# Nanobody design review: a DUF4440 domain-containing protein from Pseudohongiella

Target, possibly one domain of the full protein: MFESVVMLEIELHDPSVRRNIARLEELLHDDFIEIGRSGAIYDKQQVMSLLMSAAPVDVVSQDYVEHLAGDDLMLITYRSAHVDSEGVLTNFARRSSLWQQSGSGWRLRFHQGTPTDAFDKNKT

Starting nanobody (VHH), numbered sequentially rather than by an antibody scheme: EVQLVESGGGQVETGGSLRLSCQASGSVSSIKYLAWFRQRPGKEREFVATISVSTGFTTYGSSVKGRFTISRDNAKSTVYLQMNSLKPEDTAVYYCYALLTGGYSWGQGTQVTVSS

All structures and outcomes here are computed predictions, and no binding has been measured.

## Trial 1: positions 33, 99 and 104

With lysine in place of Tyr33, valine in place of Leu99 and arginine in place of Tyr104, the binder is predicted to bind worse than the starting design, which remains the baseline. Originally, Tyr33 in CDR1 rests on the target's helical Met7 and Ile10, while in CDR3 Leu99 meets target Met7 and Glu11, and Tyr104 meets Glu3. The variant cannot be placed reliably. Trading two rings for flexible, charged chains and shortening the leucine may remove too much packing surface.

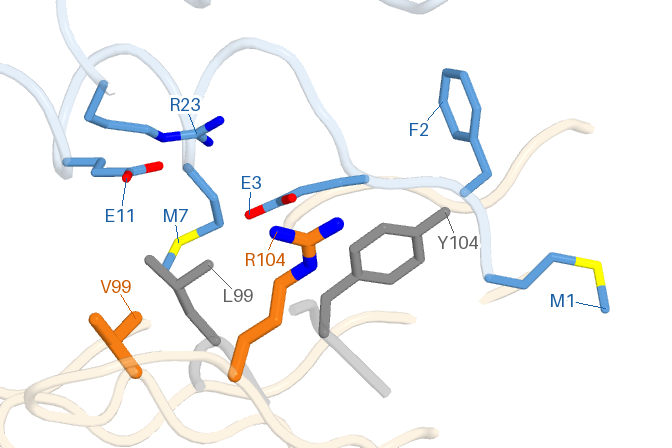
Arg104 and Val99 near target Glu3, Met7 and Glu11, with old side chains gray, new ones orange and target residues blue. Only one of the repeated predictions is pictured each time, with dashes for its possible hydrogen bonds; the text goes by what most predictions agree on, which may be fewer bonds.

## Trial 2: positions 97 and 101

The variant with leucine in place of Tyr97 and isoleucine in place of Thr101, both in CDR3, should bind more tightly than the baseline, according to the model. Leucine keeps the contact with target Met7, a good match of nonpolar side chains. Isoleucine grazes target Ser16 and Asn20, where threonine had no stable partner. The pose shifts, bringing the binder's Phe37 and Arg45 onto target Phe2, though its Tyr104 leaves Glu3. Neither replacement can be credited alone, and both are carried forward.

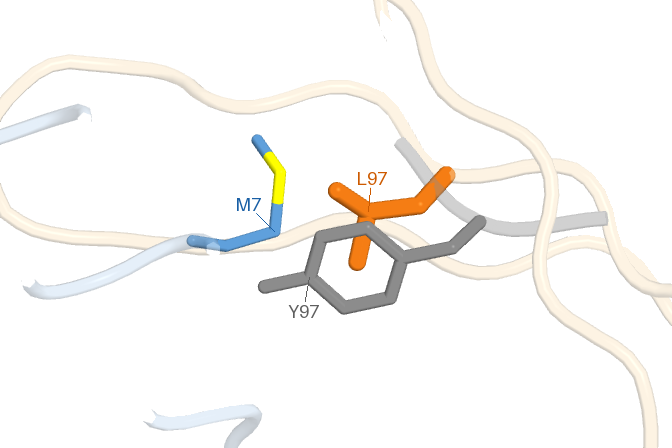
Leucine in place of Tyr97, beside target Met7.

## Trial 3: positions 35 and 55

Given leucine in place of Ala35 and asparagine in place of Thr55, predicted affinity drops sharply. Ala35 in CDR1 sits directly against target Met7, whereas Thr55 in CDR2 only brushes target Asp58. No dependable complex emerges. Crowding around Met7 is a plausible cause, and the baseline stands.

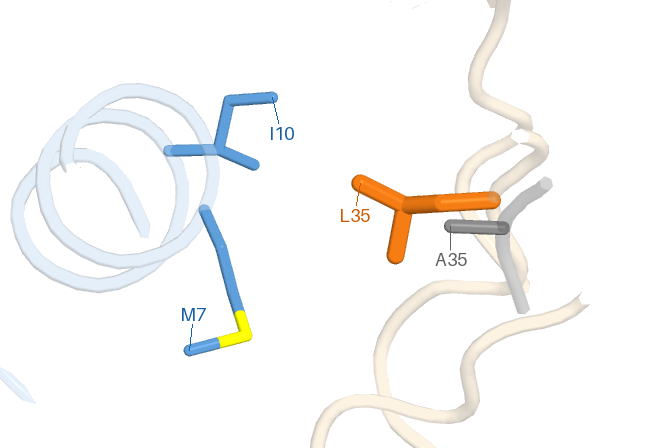
Leucine in place of Ala35, near target Met7 and Ile10.

## Trial 4: positions 59, 97 and 99

In silico, histidine in place of Thr59, tyrosine in place of Leu97 and methionine in place of Leu99 improve affinity over the baseline. In CDR2, Thr59 hydrogen-bonds to the backbone of Ser61 in a target strand and leans on Tyr64. Histidine keeps that bond, adds another to Ser61 and packs against target Ile10 and Val60 instead. A ring that can both pack and hydrogen-bond seems suited to this meeting of helix and strand.

Tyr97 and Met99 keep their predecessors' partners, while the shifted pose gives the binder's Lys32 a salt bridge to target Glu11. All three replacements enter the baseline, their separate contributions unresolved.

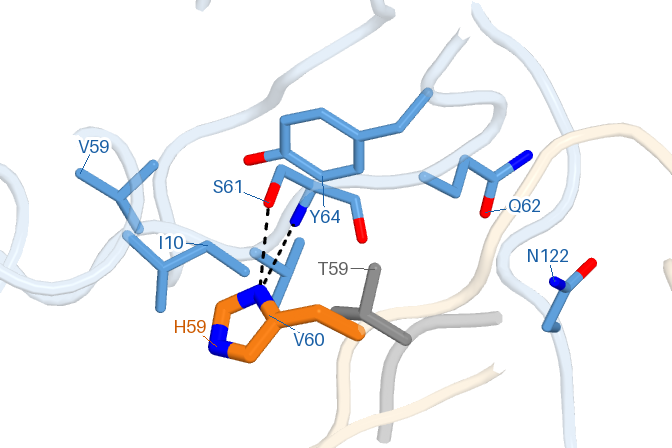
Histidine in place of Thr59, near target Ile10, Val60 and Ser61.

## Trial 5: positions 33 and 97

With arginine in place of Tyr33 and phenylalanine in place of Tyr97, predicted binding falls. Arginine still lies against target Met7 and Ile10 but loses tyrosine's hydrogen bond to Asp14, despite its complementary charge. Phe97 adds target Phe2 to its Met7 contact. As the pose moves, the binder's Ala35 and Phe37 leave Met7 and its Lys32 loses the salt bridge, suggesting a looser grip on the helix. Neither replacement is kept.

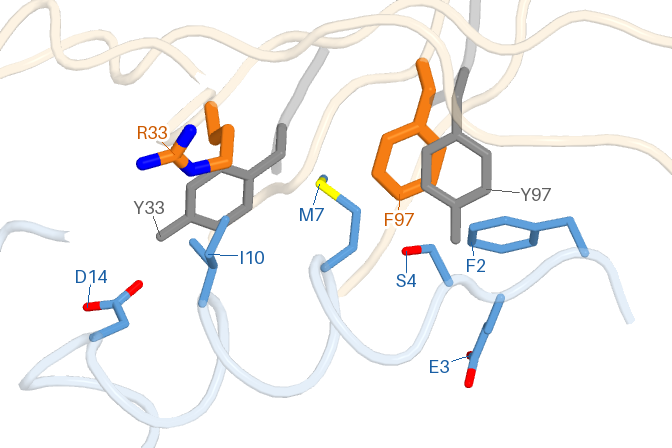
Arg33 and Phe97 with target Phe2, Met7, Ile10 and Asp14.

## Trial 6: positions 35 and 97

A variant with phenylalanine in place of Ala35 and arginine in place of Tyr97 is set against the baseline, and its predicted binding is far inferior. Both original residues touch target Met7, and the variant finds no convincing pose. Added bulk on one side of this nonpolar residue and a charge on the other could each be responsible.

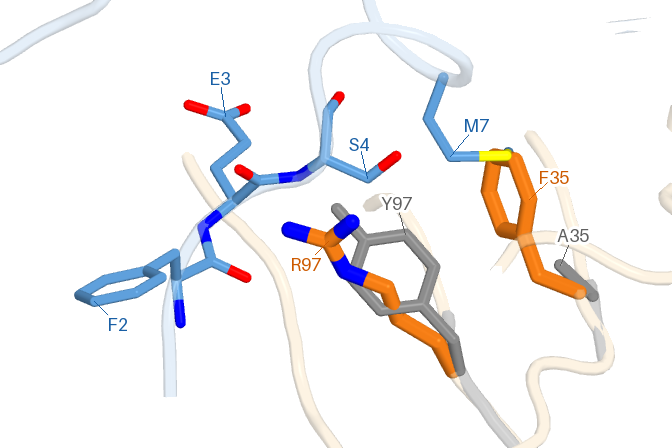
Arg97 and Phe35 laid onto the baseline pose, near target Ser4 and Met7.

## Trial 7: positions 97 and 104

As for phenylalanine in place of Tyr97 and tryptophan in place of Tyr104, the binder is expected to end up binding much worse. Position 97 stays on target Met7. In the baseline, Tyr104 hydrogen-bonds to the backbone of target Met1 and packs against Phe2 and Glu3. Tryptophan touches Met1 and Glu3 but loses the bond and Phe2, and the binder's Lys32 salt bridge also goes. Aromatic character alone is apparently insufficient across these two positions.

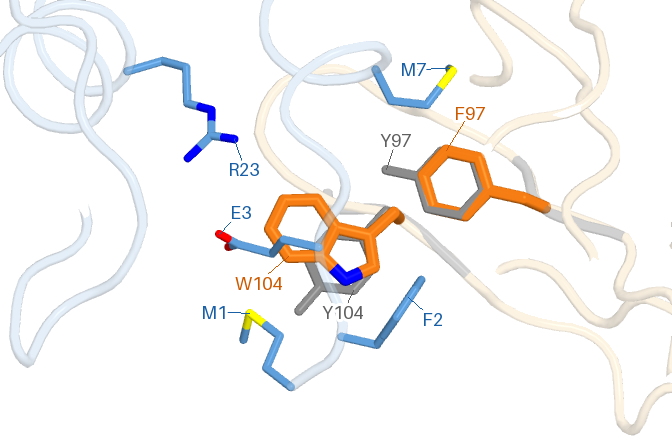
Trp104 and Phe97 near target Met1, Phe2, Glu3 and Met7, with the old binder laid onto the new pose.

## Trial 8: positions 35, 57 and 104

The variant with valine in place of Ala35, tyrosine in place of Phe57 and glutamine in place of Tyr104 is predicted to bind far less tightly. In the baseline, Phe57 in CDR2 rests on target Asp58 and Val60. The replacements disturb that patch, the Met7 contact and the target's N-terminal loop together. Without a trustworthy pose, contacts cannot show which matters most.

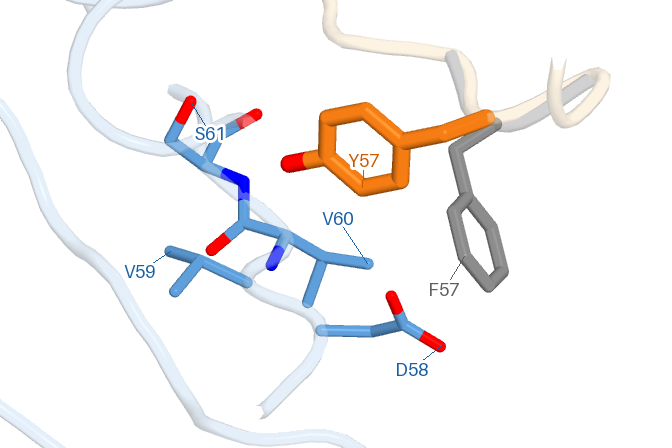
Tyrosine in place of Phe57, laid onto the baseline pose beside target Asp58 and Val60.

## Trial 9: positions 32 and 50

With tyrosine in place of Lys32 and arginine in place of Thr50, affinity will probably decrease steeply. Tyrosine cannot reproduce the CDR1 lysine's salt bridge to target Glu11, and arginine puts a long, charged chain where the small CDR2 threonine meets target Met7. Either could explain why the model cannot settle on a complex.

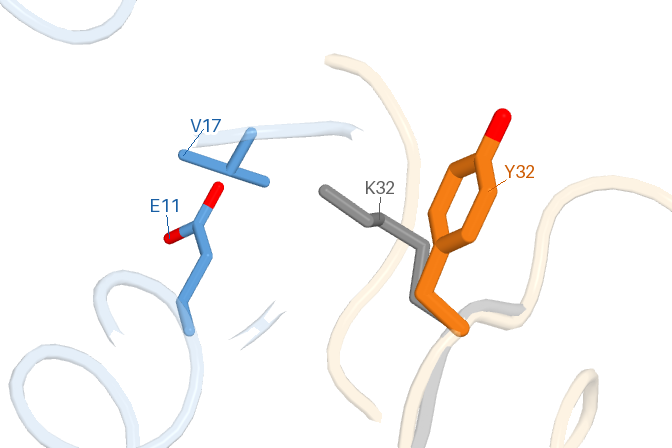
Tyrosine in place of Lys32, laid onto the baseline pose near target Glu11 and Val17.

## Trial 10: positions 33 and 104

In silico, leucine in place of Tyr33 and glutamate in place of Tyr104 lower affinity markedly, leaving the pose uncertain. Leucine is nonpolar enough for target Met7 and Ile10, but its side chain cannot hydrogen-bond to Asp14. Glutamate replaces a ring that packs against target Glu3 and may repel that residue.

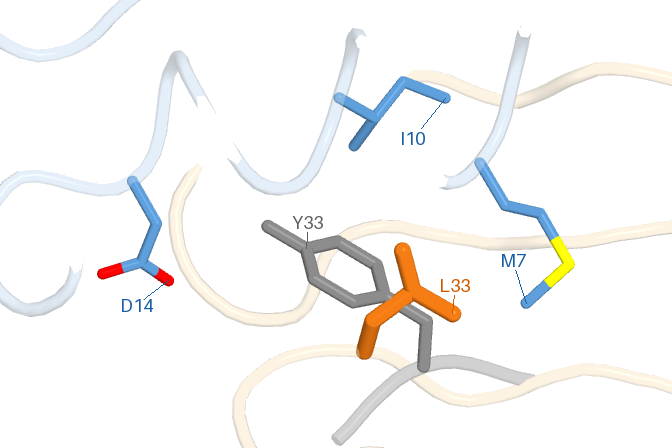
Leucine in place of Tyr33, near target Met7, Ile10 and Asp14.

## Trial 11: positions 33, 35 and 57

With serine in place of Tyr33, histidine in place of Ala35 and glycine in place of Phe57, predicted binding falls a long way. The binder gives up the rings covering target Ile10 and Val60 and adds a polar one beside Met7. No reliable pose results, plausibly because so much nonpolar packing is removed.

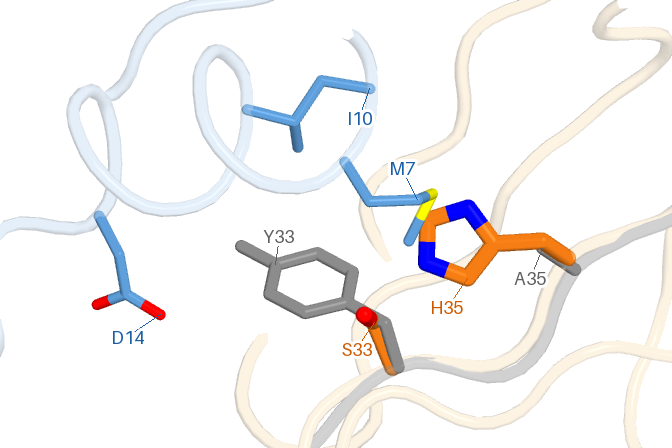
Ser33 and His35 laid onto the baseline pose, near target Met7, Ile10 and Asp14.

## Trial 12: positions 57 and 104

Against the baseline, a variant with tryptophan in place of Phe57 and phenylalanine in place of Tyr104 has far inferior computed binding. Trp57 leaves target Asp58, keeps Val60 and reaches Ser61, Gln62, Phe119 and Lys121. Phe104, lacking the hydroxyl, touches only target Met1 and makes no hydrogen bond. In the shifted pose, the binder's Tyr33 also loses its bond to target Asp14. The larger ring's extra contacts do not appear to offset these losses.

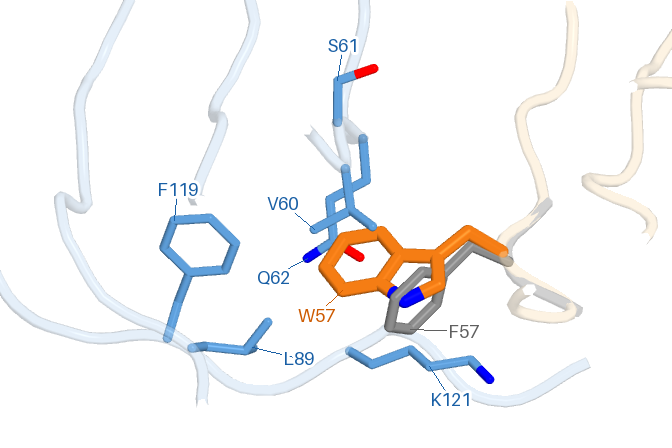
Tryptophan in place of Phe57, near target Val60, Gln62, Phe119 and Lys121, with the old binder laid onto the new pose.

## Trial 13: positions 33, 50 and 97

As for tryptophan in place of Tyr33, tyrosine in place of Thr50 and valine in place of Tyr97, the binder ends up with much weaker predicted binding. All three original residues contact target Met7, and the variant has no well-defined pose. Enlarging two and shrinking the third may spoil the fit around that methionine.

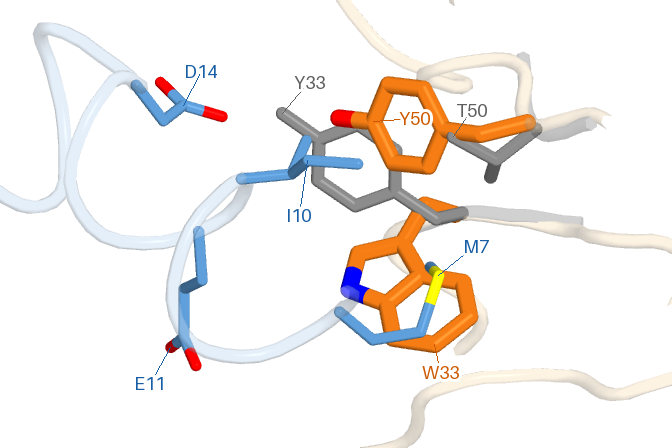
Trp33 and Tyr50 laid onto the baseline pose, near target Met7, Ile10 and Asp14.

## Trial 14: positions 59 and 99

The variant with threonine in place of His59 and tryptophan in place of Met99 should, by prediction, bind much less tightly. Threonine keeps the bond to target Ser61's backbone and returns to Tyr64, but gives up the second bond, Ile10 and Val60. Trp99 hydrogen-bonds to target Glu11 and reaches Val17 while leaving Met7, as does the binder's Ala35. This fits a benefit from histidine, although the bulky tryptophan could equally cause the decline.

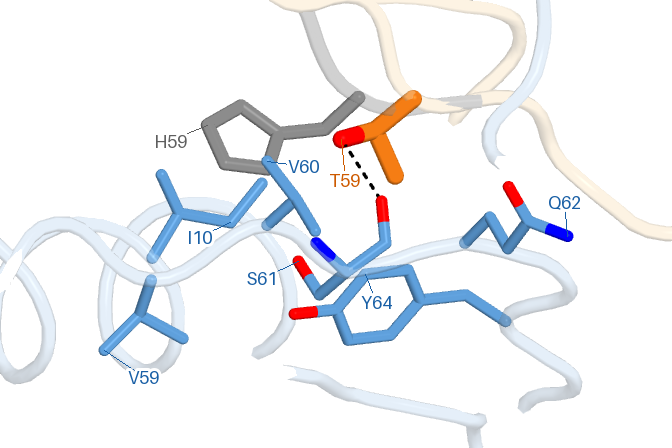
Threonine in place of His59, near target Ile10, Val60, Ser61 and Tyr64.

## Trial 15: positions 33 and 104

Given valine in place of Tyr33 and histidine in place of Tyr104, affinity is expected to decrease greatly, and the binder cannot be positioned with confidence. Valine has neither tyrosine's reach over target Met7 and Ile10 nor a side-chain group to bond with Asp14. Histidine's shorter ring may fall short of the target's Met1 backbone.

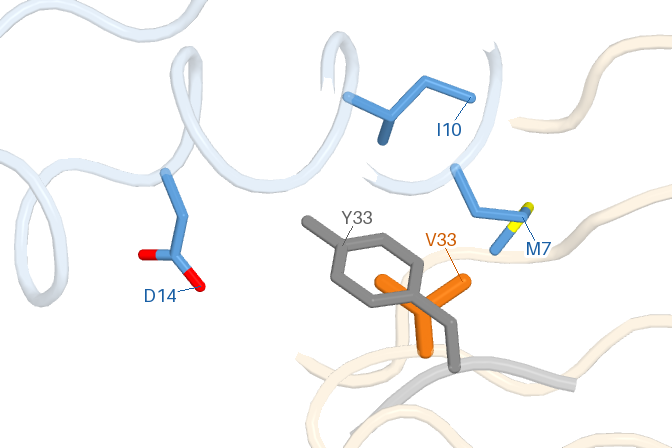
Valine in place of Tyr33, near target Met7, Ile10 and Asp14.

## Trial 16: positions 35, 50 and 97

In silico, phenylalanine in place of Ala35, tyrosine in place of Thr50 and valine in place of Tyr97 bring a large decline in affinity. All three originals touch target Met7. Phe35 keeps it and adds Ile10, Tyr50 moves to Ile10 and hydrogen-bonds with Ser61, and Val97 scarcely reaches Met7. The pose shifts, costing the binder's Tyr33 its Met7 contact and Asp14 bond, and its Lys32 the Glu11 salt bridge. Rings can thus fit here, but seemingly at the expense of established contacts.

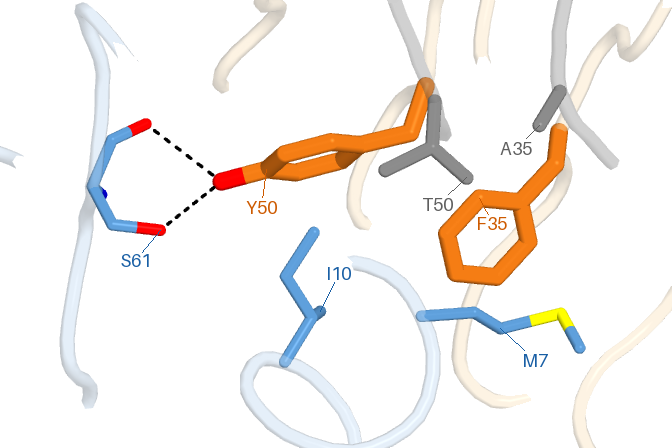
Tyr50 and Phe35 with target Met7, Ile10 and Ser61.

## Trial 17: positions 33 and 104

With glycine in place of Tyr33 and aspartate in place of Tyr104, modelled binding falls heavily and no credible pose remains. Glycine leaves no side chain for target Met7, Ile10 or Asp14. Aspartate exchanges the ring on target Phe2 for a short acid that Glu3 may repel.

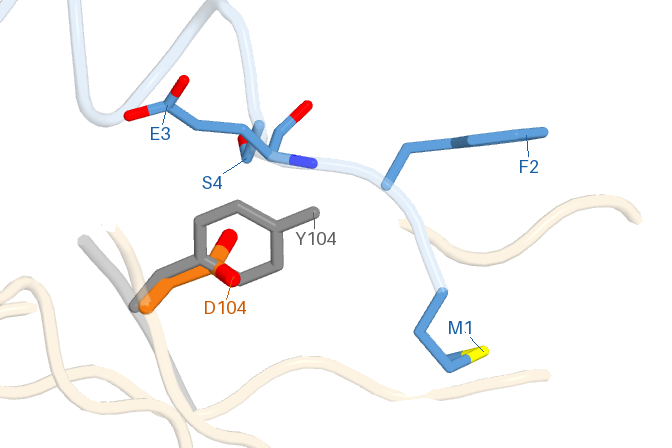
Aspartate in place of Tyr104, laid onto the baseline pose near target Met1, Phe2 and Glu3.

## Trial 18: positions 50 and 104

Compared with the baseline, a variant with proline in place of Thr50 and glycine in place of Tyr104 shows far inferior predicted binding. Its placement is unresolved. Proline may distort the binder's backbone beside target Met7, while glycine removes the side chain that holds the target's first three residues.

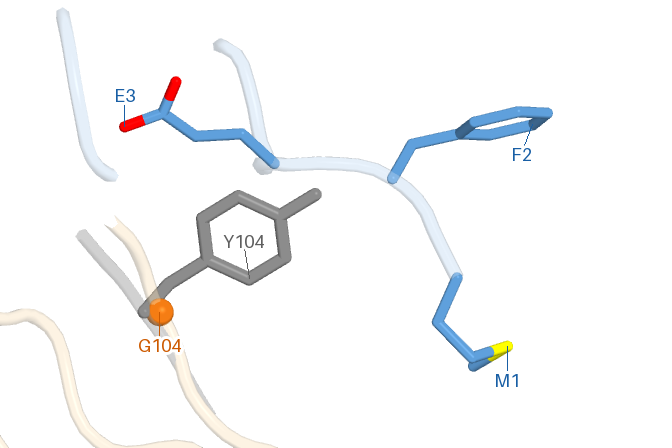
Glycine in place of Tyr104, laid onto the baseline pose near target Met1, Phe2 and Glu3.

## Trial 19: positions 55 and 99

As for serine in place of Thr55 and leucine in place of Met99, the binder is predicted to end up binding better. Threonine has no lasting target contact in the baseline, whereas serine hydrogen-bonds to Asp14 in a target loop. Leucine exchanges target Met7 and Glu11 for nonpolar Leu8.

The pose shifts: the binder's Phe47 gains target Ile10, its Tyr33 moves from Ile10 to Glu11, and its Tyr60 loses a backbone bond to Asp63. The new Asp14 bond may help, but neither replacement is isolated. Both are kept.

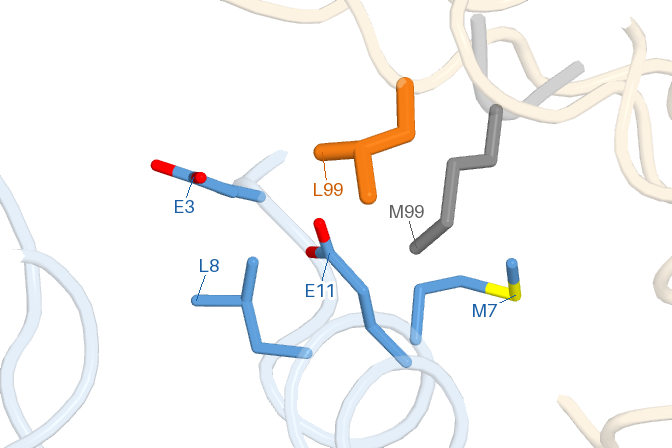
Leucine in place of Met99, near target Met7, Leu8 and Glu11.

## The resulting design

The best design overall comes from trial 19: EVQLVESGGGQVETGGSLRLSCQASGSVSSIKYLAWFRQRPGKEREFVATISVSSGFTHYGSSVKGRFTISRDNAKSTVYLQMNSLKPEDTAVYYCYALLIGGYSWGQGTQVTVSS

It differs from the start by Ser55, His59 and Ile101, since positions 97 and 99 have reverted. Its predicted binding is far better than the starting design's, with moderate confidence in the interface.

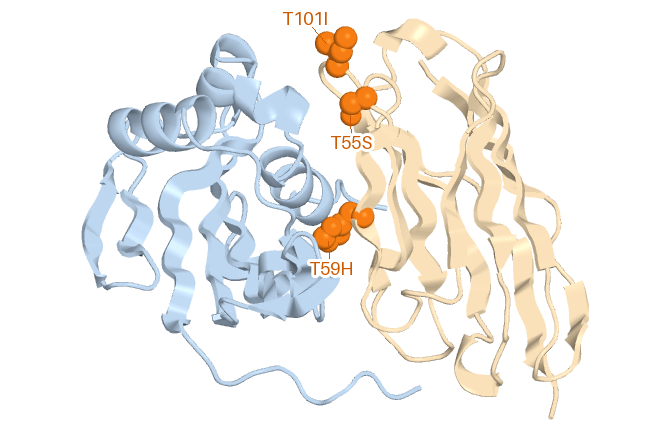
The final complex, with the target pale blue, the binder pale orange and side chains that differ from the start as orange spheres.

## What this target wants from a binder

The predictions favor a close, largely nonpolar fit around target Met7, formed by the binder's Tyr33, Ala35, Thr50 and Tyr97 with framework Phe37 and Phe47. Small side chains are preferred at 35 and 50. Tyrosine or leucine can serve at 97, and leucine or methionine at 99.

Around that core, they favor binder Lys32 pairing with target Glu11, Tyr33 and Ser55 hydrogen-bonding to Asp14, and His59 linking Ile10 with Val60 and Ser61. The binder's Phe57 finally covers target Ile10 and His13 through Pro15, while its Tyr104 and Trp106 hold the target's N-terminal loop. Ile101 accompanies an improvement but makes no firm final contact.

The predictions disfavor added bulk or charge around target Met7, and replacing the binder's Tyr33, Phe57 or Tyr104, even with another aromatic residue. Every trial combines replacements, so these preferences are inferred from patterns. Extra contacts that displace the established ones are best avoided.